The target is a DUF7143 domain-containing protein from the rice blast fungus *Pyricularia oryzae*. Its site is a largely helical surface where lysines and arginines lie among acidic residues, a histidine and a few nonpolar side chains.

Target sequence: MKFSIAAVVFGASSALASPLVERDLVERQAGAGACFVIGKTTLPKEVSDAAASIAPRVKCNAAVKTIDGVPDVIEGDVAFSKINFAESKQTPLAFALENFKTATPLASTDLKKFQAEADVYTATEAGIRSVGGNFAPIKIPKFFLAMQISRIQTAQGNPPKAPGQDIDHLRDKVLKNSPRESKALLDQVTQLATVRA

Starting 77-residue minibinder: MERLTDEQIEDEADEAYDQLYRRAIINALPPLGSPEGKRILAALKRALRRDPAAVREFFATHKGGPESLREFRRLIR

Folding the sequences together gives this model.
């Protein structure tokens, strides 16, 4: 799919409908060339946009396979394989609550680490979806990480301004995606969402 | 052209809800549990049941503004 000279793909005239390229999945989804998008299943727009945004920040280690054969996604010192909820016997939300804890005071939390964790989770979700895999369980820790990031940013004096990135919205995303998680775990999420300092 | 399963509809409606704000199609994102949030989400699910390709095309092409809001309202009618 990749044109070895990416600028030529962008500058290729439509009159050069070459035998080498079908009008493949052109314009269908951003992020299709990312190393973690290993399949051809169409991604929802938000997922494909996120994949495209994340792709320049990550590397893939093809020697390590994760959920549904997705290669290990790495950003900085964070590898998905080291925080893979599916390797745990805990439920996805129980895993997230144990493994993605913020510091006290909340503002002292390492935001860049949380952002990298969210990036590798979001990239892995795109990979799972690209092969038609079962993406529902990964959405739980993904939205939990997003809520934690929003909490950290808010405590640092930089509440997210983008619509849908506020703490209460992201709390609701976690709850909505967790219909099979215990009430006790859902109550912990709700309690965390009230802790602003 | 296949119809989406109920689980696909739930997932795509969930993603589309956030895109309404991200693309400035609506000016405020109601809480998901509010009456308005529930109405918007239900309308997105109905639109996805009726014509998922139209919903996907709308979010692929619209960038916000009055025209996008009018077309969104048509989409979910």
């Amino acid at each position: 799919m990749k044109f070895s000279i990416a600028a030529v793909v962008f500058g290729a005239s439509s009159a050069l409908a070459s035998p080498l390229v079908e009008r493949d999945l052109v314009e269908r989804q951003a992020g299709a060339g990312a190393c973690f998008v290993i399949g051809k299943t169409t991604l929802p727009k938000e997922v494909s946009d996120a994949a495209a945004s994340i792709a320049p920040r990550v590397k893939c280690n093809a020697a390590v396979k994760t959920i549904d054969g997705v290669p290990d996604v790495i950003e900085g010192d964070v590898a998905f394989s080291k925080i893979n909820f599916a390797e745990s016997k805990q439920t996805p939300l129980a895993f997230a609550l144990e493994n993605f804890k913020t510091a006290t005071p909340l503002a002292s939390t390492d935001l860049k680490k949380f952002q990298a964790e969210a990036d590798v989770y979001t990239a892995t979700e795109a990979g799972i979806r690209s092969v038609g895999g079962n993406f529902a369980p990964i959405k739980i820790p993904k939205f939990f990480l997003a809520m934690q990031i929003s909490r950290i940013q808010t405590a640092q004096g930089n509440p997210p301004k983008a619509p849908g990135q506020d703490i209460d919205h992201l709390r609701d995303k976690v709850l909505k995606n967790s219909p099979r998680e215990s009430k006790a775990l859902l109550d912990q999420v709700t309690q965390l969402a009230t802790v602003r300092a | 052209m296949e119809r989406l399963t109920d689980e696909q509809i739930e997932d795509e409606a969930d993603e589309a809800y956030d895109q309404l704000y991200r693309r400035a199609i609506i000016n405020a994102l109601p809480p998901l549990g509010s009456p308005e949030g529930k109405r918007i989400l239900a309308a997105l699910k109905r639109a996805l049941r009726r014509d998922p390709a139209a919903v996907r095309e709308f979010f692929a092409t619209h960038k916000g503004g009055p025209e996008s809001l009018r077309e969104f309202r048509r989409l979910i009618r």

All structures here were computed, and the rankings reflect predicted interface quality rather than measured affinity. Every swap was in the binder, and each mutant was compared with the parent sequence, the best design up to that point.

Asp14→Gln altered a first-helix residue that formed salt bridges with the target's Lys139, Lys173 and Lys176. The mutant ranked far lower and could not be docked reliably. Glutamine can hydrogen-bond but has no charge, which probably left the lysine cluster without a central counterion.

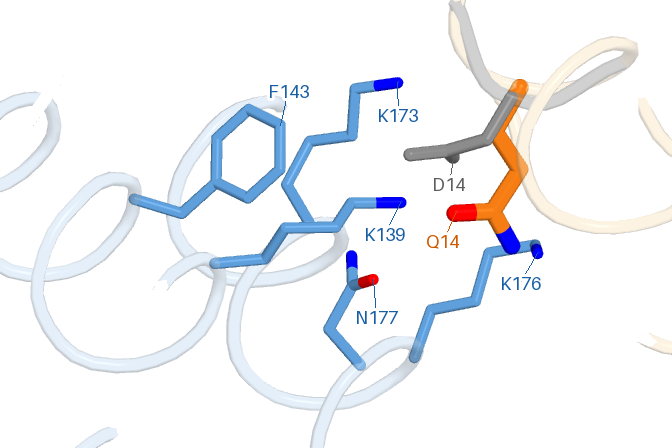
Asp14→Gln overlaid on the parent's pose near Lys139, Lys173 and Lys176, with the old side chain gray, the new one orange and target residues blue. Dashes in these pictures mark polar contacts in a single prediction; the description keeps to bonds found in a majority of the models.

Asp14→Gln + Gln19→Leu + Leu32→Glu combined that swap with changes to Gln19, which grazed the target's Glu46, and loop residue Leu32, which lay against its His169, Asp172 and Lys173. This too ranked far lower, with no dependable pose. The added swaps did not rescue Gln14, and their own effects remained unknown.

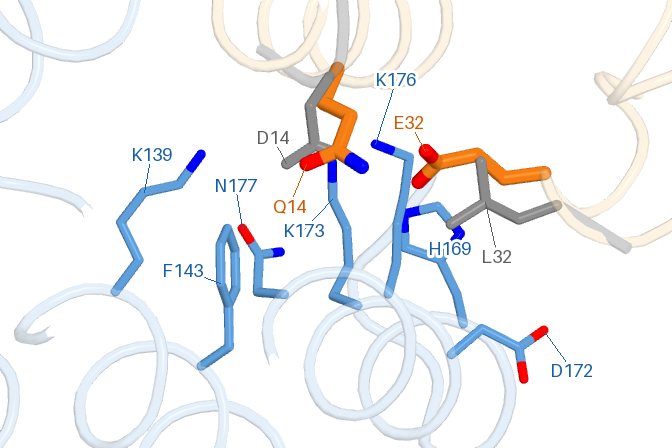
Asp14→Gln and Leu32→Glu on the parent's pose, with target Lys139, His169, Asp172, Lys173 and Lys176.

Glu10→Ile + Asp18→Arg replaced two first-helix acids. Glu10 had paired with the target's Lys176, while Asp18, close to its Glu46, bonded to its His169 and Lys173. The ranking fell sharply, and no convincing complex emerged. Losing two salt bridges and placing a positive charge near Lys173 could both have contributed.

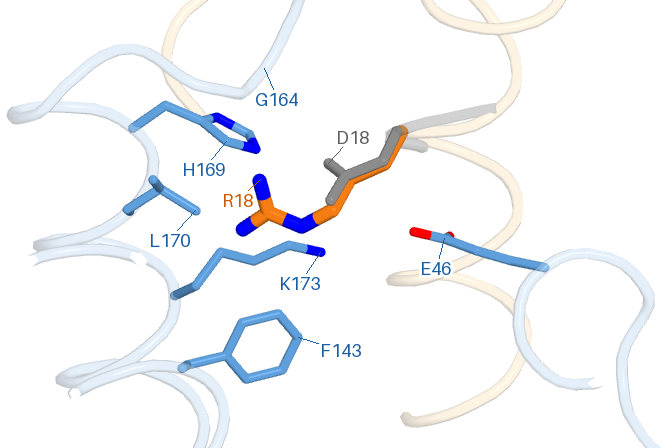
Asp18→Arg on the parent's pose, among target Glu46, His169 and Lys173.

In Tyr17→Lys + Arg22→Gln + Phe59→His, the tyrosine had brushed the target's His169, the arginine had paired with its Glu46, and the third-helix phenylalanine had no lasting target contact. The mutant ranked lower, and its placement was uncertain. The missing Glu46 salt bridge was one possible cause, but no swap was isolated.

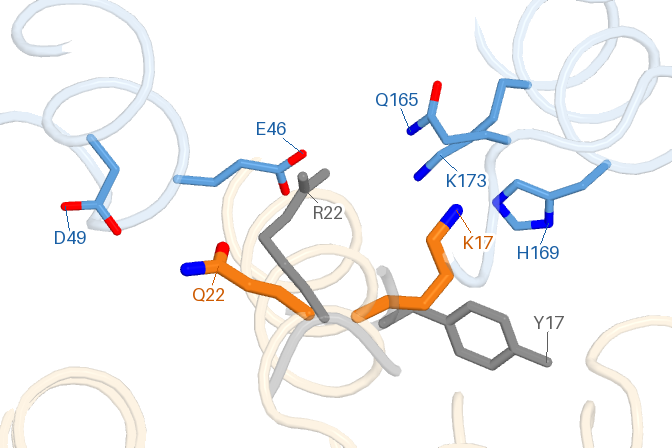
Arg22→Gln and Tyr17→Lys on the parent's pose, near target Glu46 and His169.

Asp18→Leu changed only the aspartate that bonded to the target's His169 and Lys173. It ranked below the parent sequence and yielded no trustworthy pose. Leucine can make neither bond, so those interactions seemed to outweigh any repulsion between Asp18 and the target's Glu46.

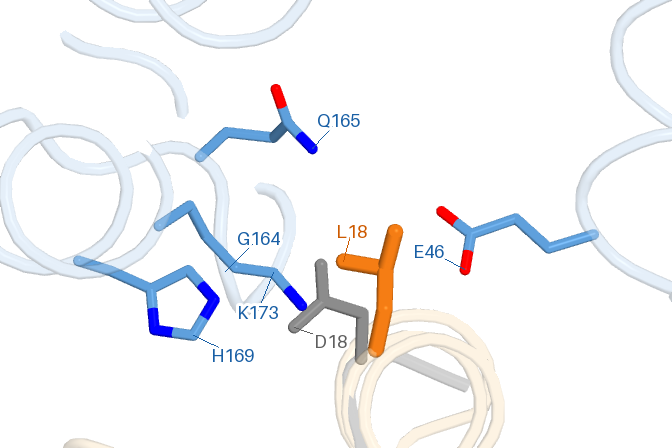
Asp18→Leu on the parent's pose, beside target Glu46, His169 and Lys173.

Leu32→Asn put a small amide where leucine had rested on the target's His169, Asp172 and Lys173. A lower ranking followed, again without a settled pose. Although these target residues are polar, their ring and carbon chains probably offered a surface better covered by a nonpolar group.

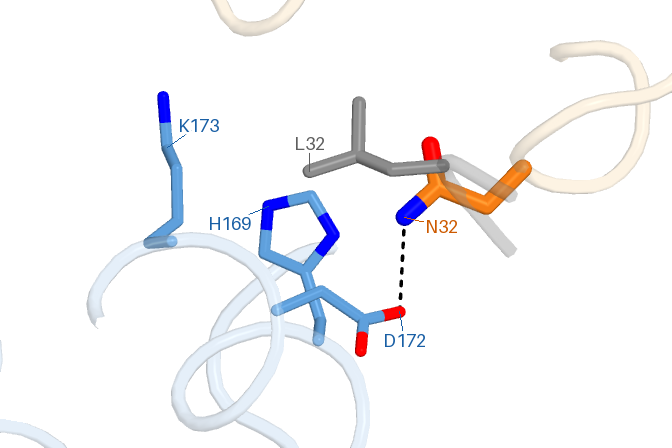
Leu32→Asn with target His169, Asp172 and Lys173.

Tyr21→Leu trimmed a first-helix ring that leaned on the target's Pro163. This mutant ranked higher and became the parent sequence. Leu21 packed against the target's His169, while binder Asp14 gained a hydrogen bond to Asn177 and lost its salt bridge to Lys176. The smaller side chain may have let the helix seat more comfortably.

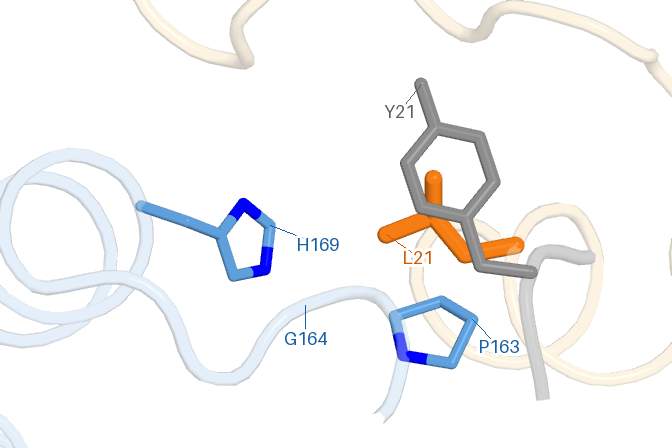
Tyr21→Leu near target Pro163, Gly164 and His169.

Arg23→Lys + Gly33→Arg changed a helix residue that just reached the target's Lys45 and a loop glycine whose backbone hydrogen-bonded to its Asp172. The pair ranked higher, and both swaps were kept. Lys23 made no consistent contact, whereas Arg33 lay along the target's Asp172 and Leu175, despite the like charge of nearby Arg171. The bridge from binder Asp14 to Lys176 also returned. The added loop packing was a plausible reason, though the swaps were not separated.

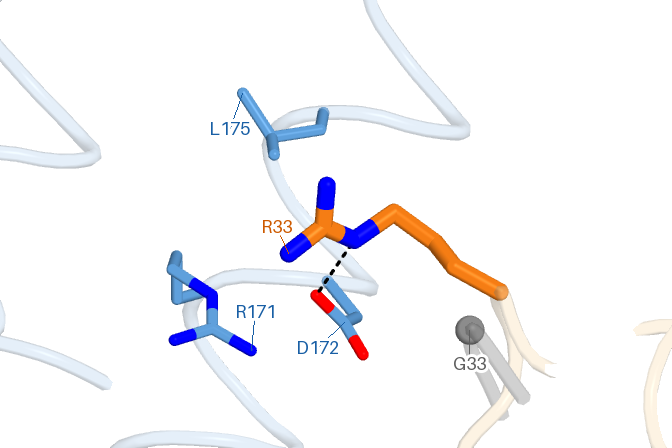
Gly33→Arg beside target Arg171, Asp172 and Leu175.

Arg22→His shortened a helix residue that now only skimmed the target's Glu46 and Pro163. It ranked much lower. His22 kept a faint contact with Pro163, and binder Arg33 left Leu175. Losing positive charge near Glu46 may have mattered, but such small contact changes did not explain so large a drop.

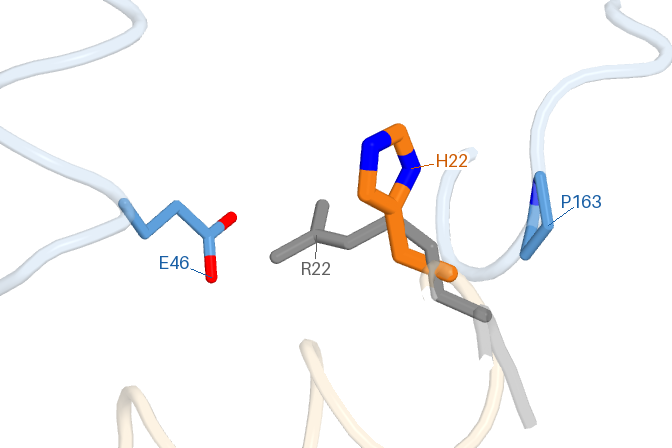
Arg22→His with target Glu46 and Pro163.

Glu10→Phe put an aromatic ring in place of the acid paired with the target's Lys176. The mutant ranked far below its parent. Phe10 packed on Lys176 and Asn177, but the binder shifted, separating its Leu32 from Lys173 and its Leu41 from Lys176. Nonpolar contact was apparently a poor substitute for the salt bridge.

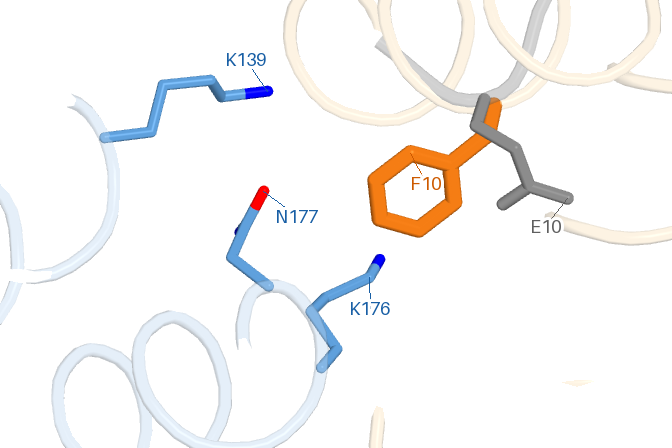
Glu10→Phe near target Lys139, Lys176 and Asn177.

Asp11→Asn + Glu15→Met + Leu21→Tyr altered three first-helix positions. Asp11 had bridged the target's Arg129 and Lys139 and touched its Phe135, Glu15 had lain against its Glu46, and Leu21 now contacted its Pro163. Together the swaps ranked far lower. Asn11 kept Phe135 and hydrogen-bonded to Lys139, Met15 covered Pro44 and Glu46, Tyr21 met Pro163, and binder Arg33 lost Leu175. The vanished Asp11 salt bridges were a likely cost, but the swaps also restored the previously less favored tyrosine.

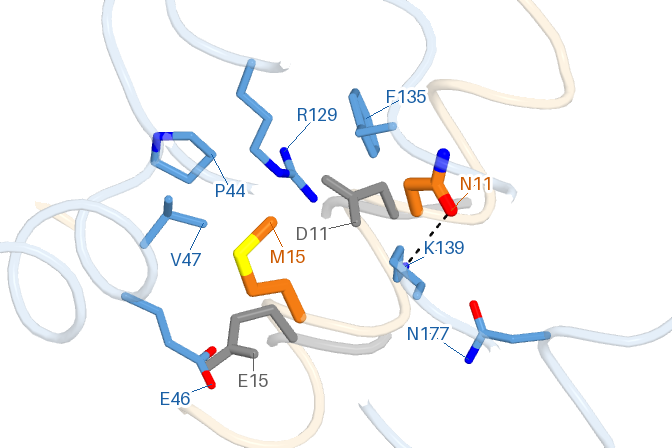
Asp11→Asn and Glu15→Met with target Pro44, Glu46, Arg129, Phe135 and Lys139.

Leu29→Arg lengthened a loop residue that had only glancing contact with the target's His169. It ranked higher and was carried forward. Arg29 packed against the target's Pro163, and the binder moved. Its Glu15 drew away from Glu46 to meet Pro44 and form a salt bridge with Lys139, while its Tyr17 settled on His169. The benefit may have come from this better charge matching as much as from the arginine's own contact.

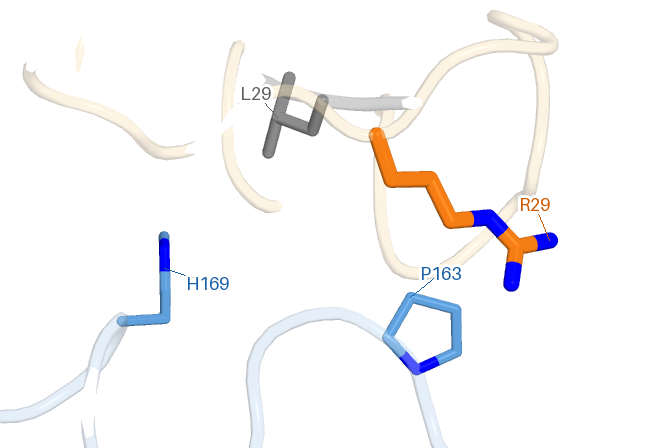
Leu29→Arg near target Pro163 and His169.

Leu32→Phe enlarged a loop residue that, in this pose, rested on the target's Asp172. The result ranked far lower. Phe32 reached His169 and Lys173 as well, but binder Glu15 lost Pro44 and Lys139 and returned toward Glu46, and Tyr17 left His169. In this loop, accommodating the ring seemed to undo the helix's new contacts.

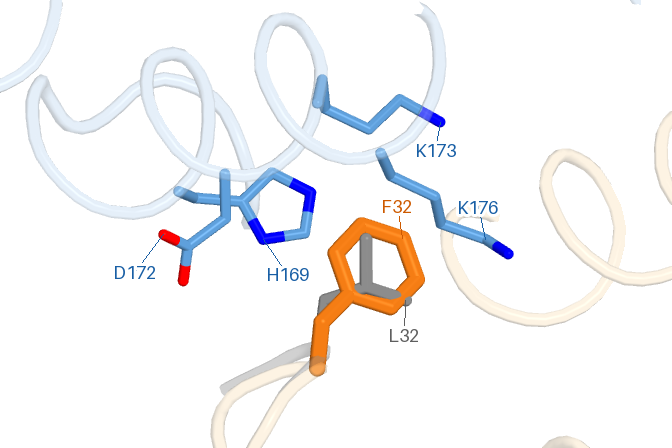
Leu32→Phe with target His169, Asp172, Lys173 and Lys176.

Asp18→Trp + Arg29→Val replaced the aspartate lodged among the target's Glu46, His169 and Lys173, along with the arginine on its Pro163. The mutant ranked much lower and had no credible docked position. Bulky tryptophan probably fitted the polar site badly, consistent with the earlier Asp18 swaps, though the shorter Val29 may have shared the blame.

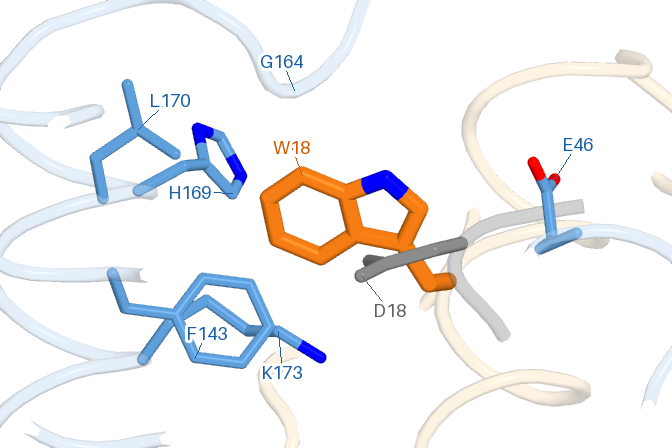
Asp18→Trp on the parent's pose, among target Glu46, His169 and Lys173.

Arg33→Gln neutralized a loop residue that by now both packed against the target's Asp172 and formed a salt bridge with it. This ranked lower. Gln33 retained the packing without the bridge, suggesting that the charge itself was useful.

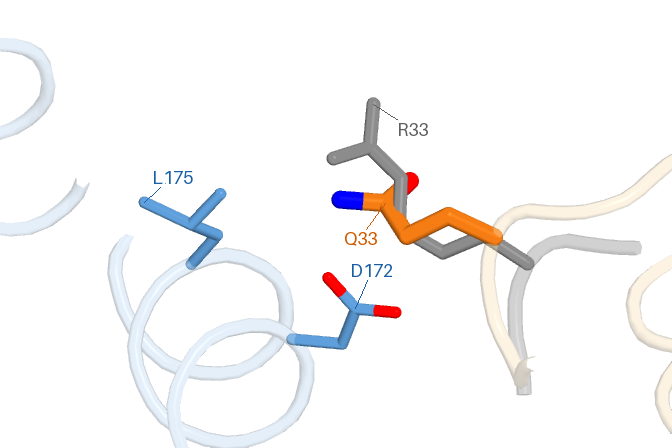
Arg33→Gln beside target Asp172 and Leu175.

Thr5→Ser + Pro31→Gly + Leu32→Phe changed two loop residues with no persistent target contact, plus the leucine on the target's Asp172. The combination ranked higher and was adopted. Ser5 and Gly31 stayed clear of the target, while Phe32 covered its His169, Asp172, Lys173 and Lys176. Binder Phe59 gained contact with Lys45, and Tyr17 again left His169, but this time Glu15 kept Pro44 and Lys139. Since Phe32 alone had ranked far lower, the accompanying swaps mattered. Replacing rigid proline with glycine may have let the loop seat the ring without displacing the helix, although a role for Ser5 was not excluded.

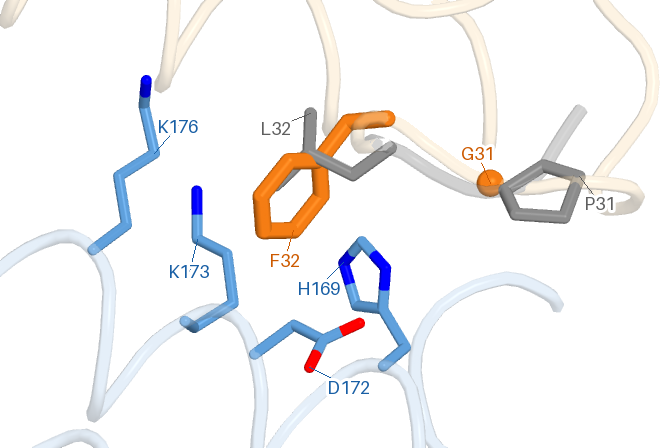
Leu32→Phe and Pro31→Gly with the old binder overlaid on the new pose, near target His169, Asp172, Lys173 and Lys176.

That mutant was the best overall, ranking far above the start with a confidently predicted interface. It carried Thr5→Ser + Tyr21→Leu + Arg23→Lys + Leu29→Arg + Pro31→Gly + Leu32→Phe + Gly33→Arg.

Final sequence: MERLSDEQIEDEADEAYDQLLRKAIINARPGFRSPEGKRILAALKRALRRDPAAVREFFATHKGGPESLREFRRLIR

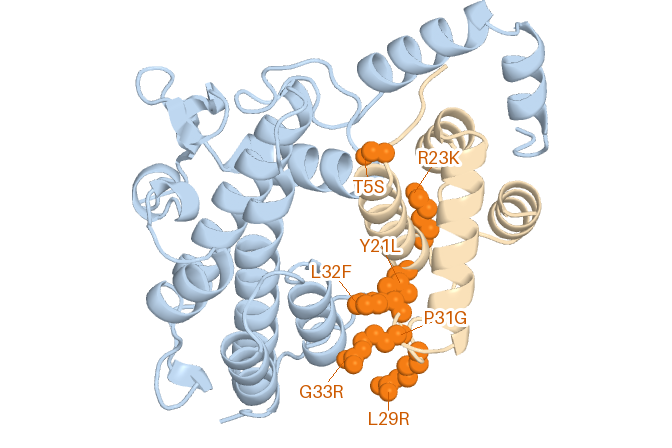
The final complex, with the target pale blue, the binder pale orange and side chains that differ from the start as orange spheres.

Above all, the predictions favored an acidic face on the binder's first helix. Glu10 and Asp14 paired with the target's Lys176, Asp11 and Glu15 with its Arg129 and Lys139, and Asp18 with its His169 and Lys173. Single swaps supported the acids at 10, 14 and 18, whereas 11 and 15 were only changed together. On the same helix, leucine was preferred to tyrosine at 21, and arginine at 22, opposite the target's Glu46.

In the binder's loop, the predictions favored arginine at 29 and 33 and a nonpolar residue at 32 against the target's helix from His169 to Lys176. Binder Gln19 also hydrogen-bonded to the target's Glu46 and Asp49, and Arg56 and Glu57 paired with its Glu22 and Arg28, but none was tested alone. The changes to avoid, by these predictions, were trading the helix acids for neutral or bulky groups, removing the arginines at 22 or 33, putting asparagine at 32, and introducing Phe32 without its accompanying swaps, of which Gly31 was the likelier enabler.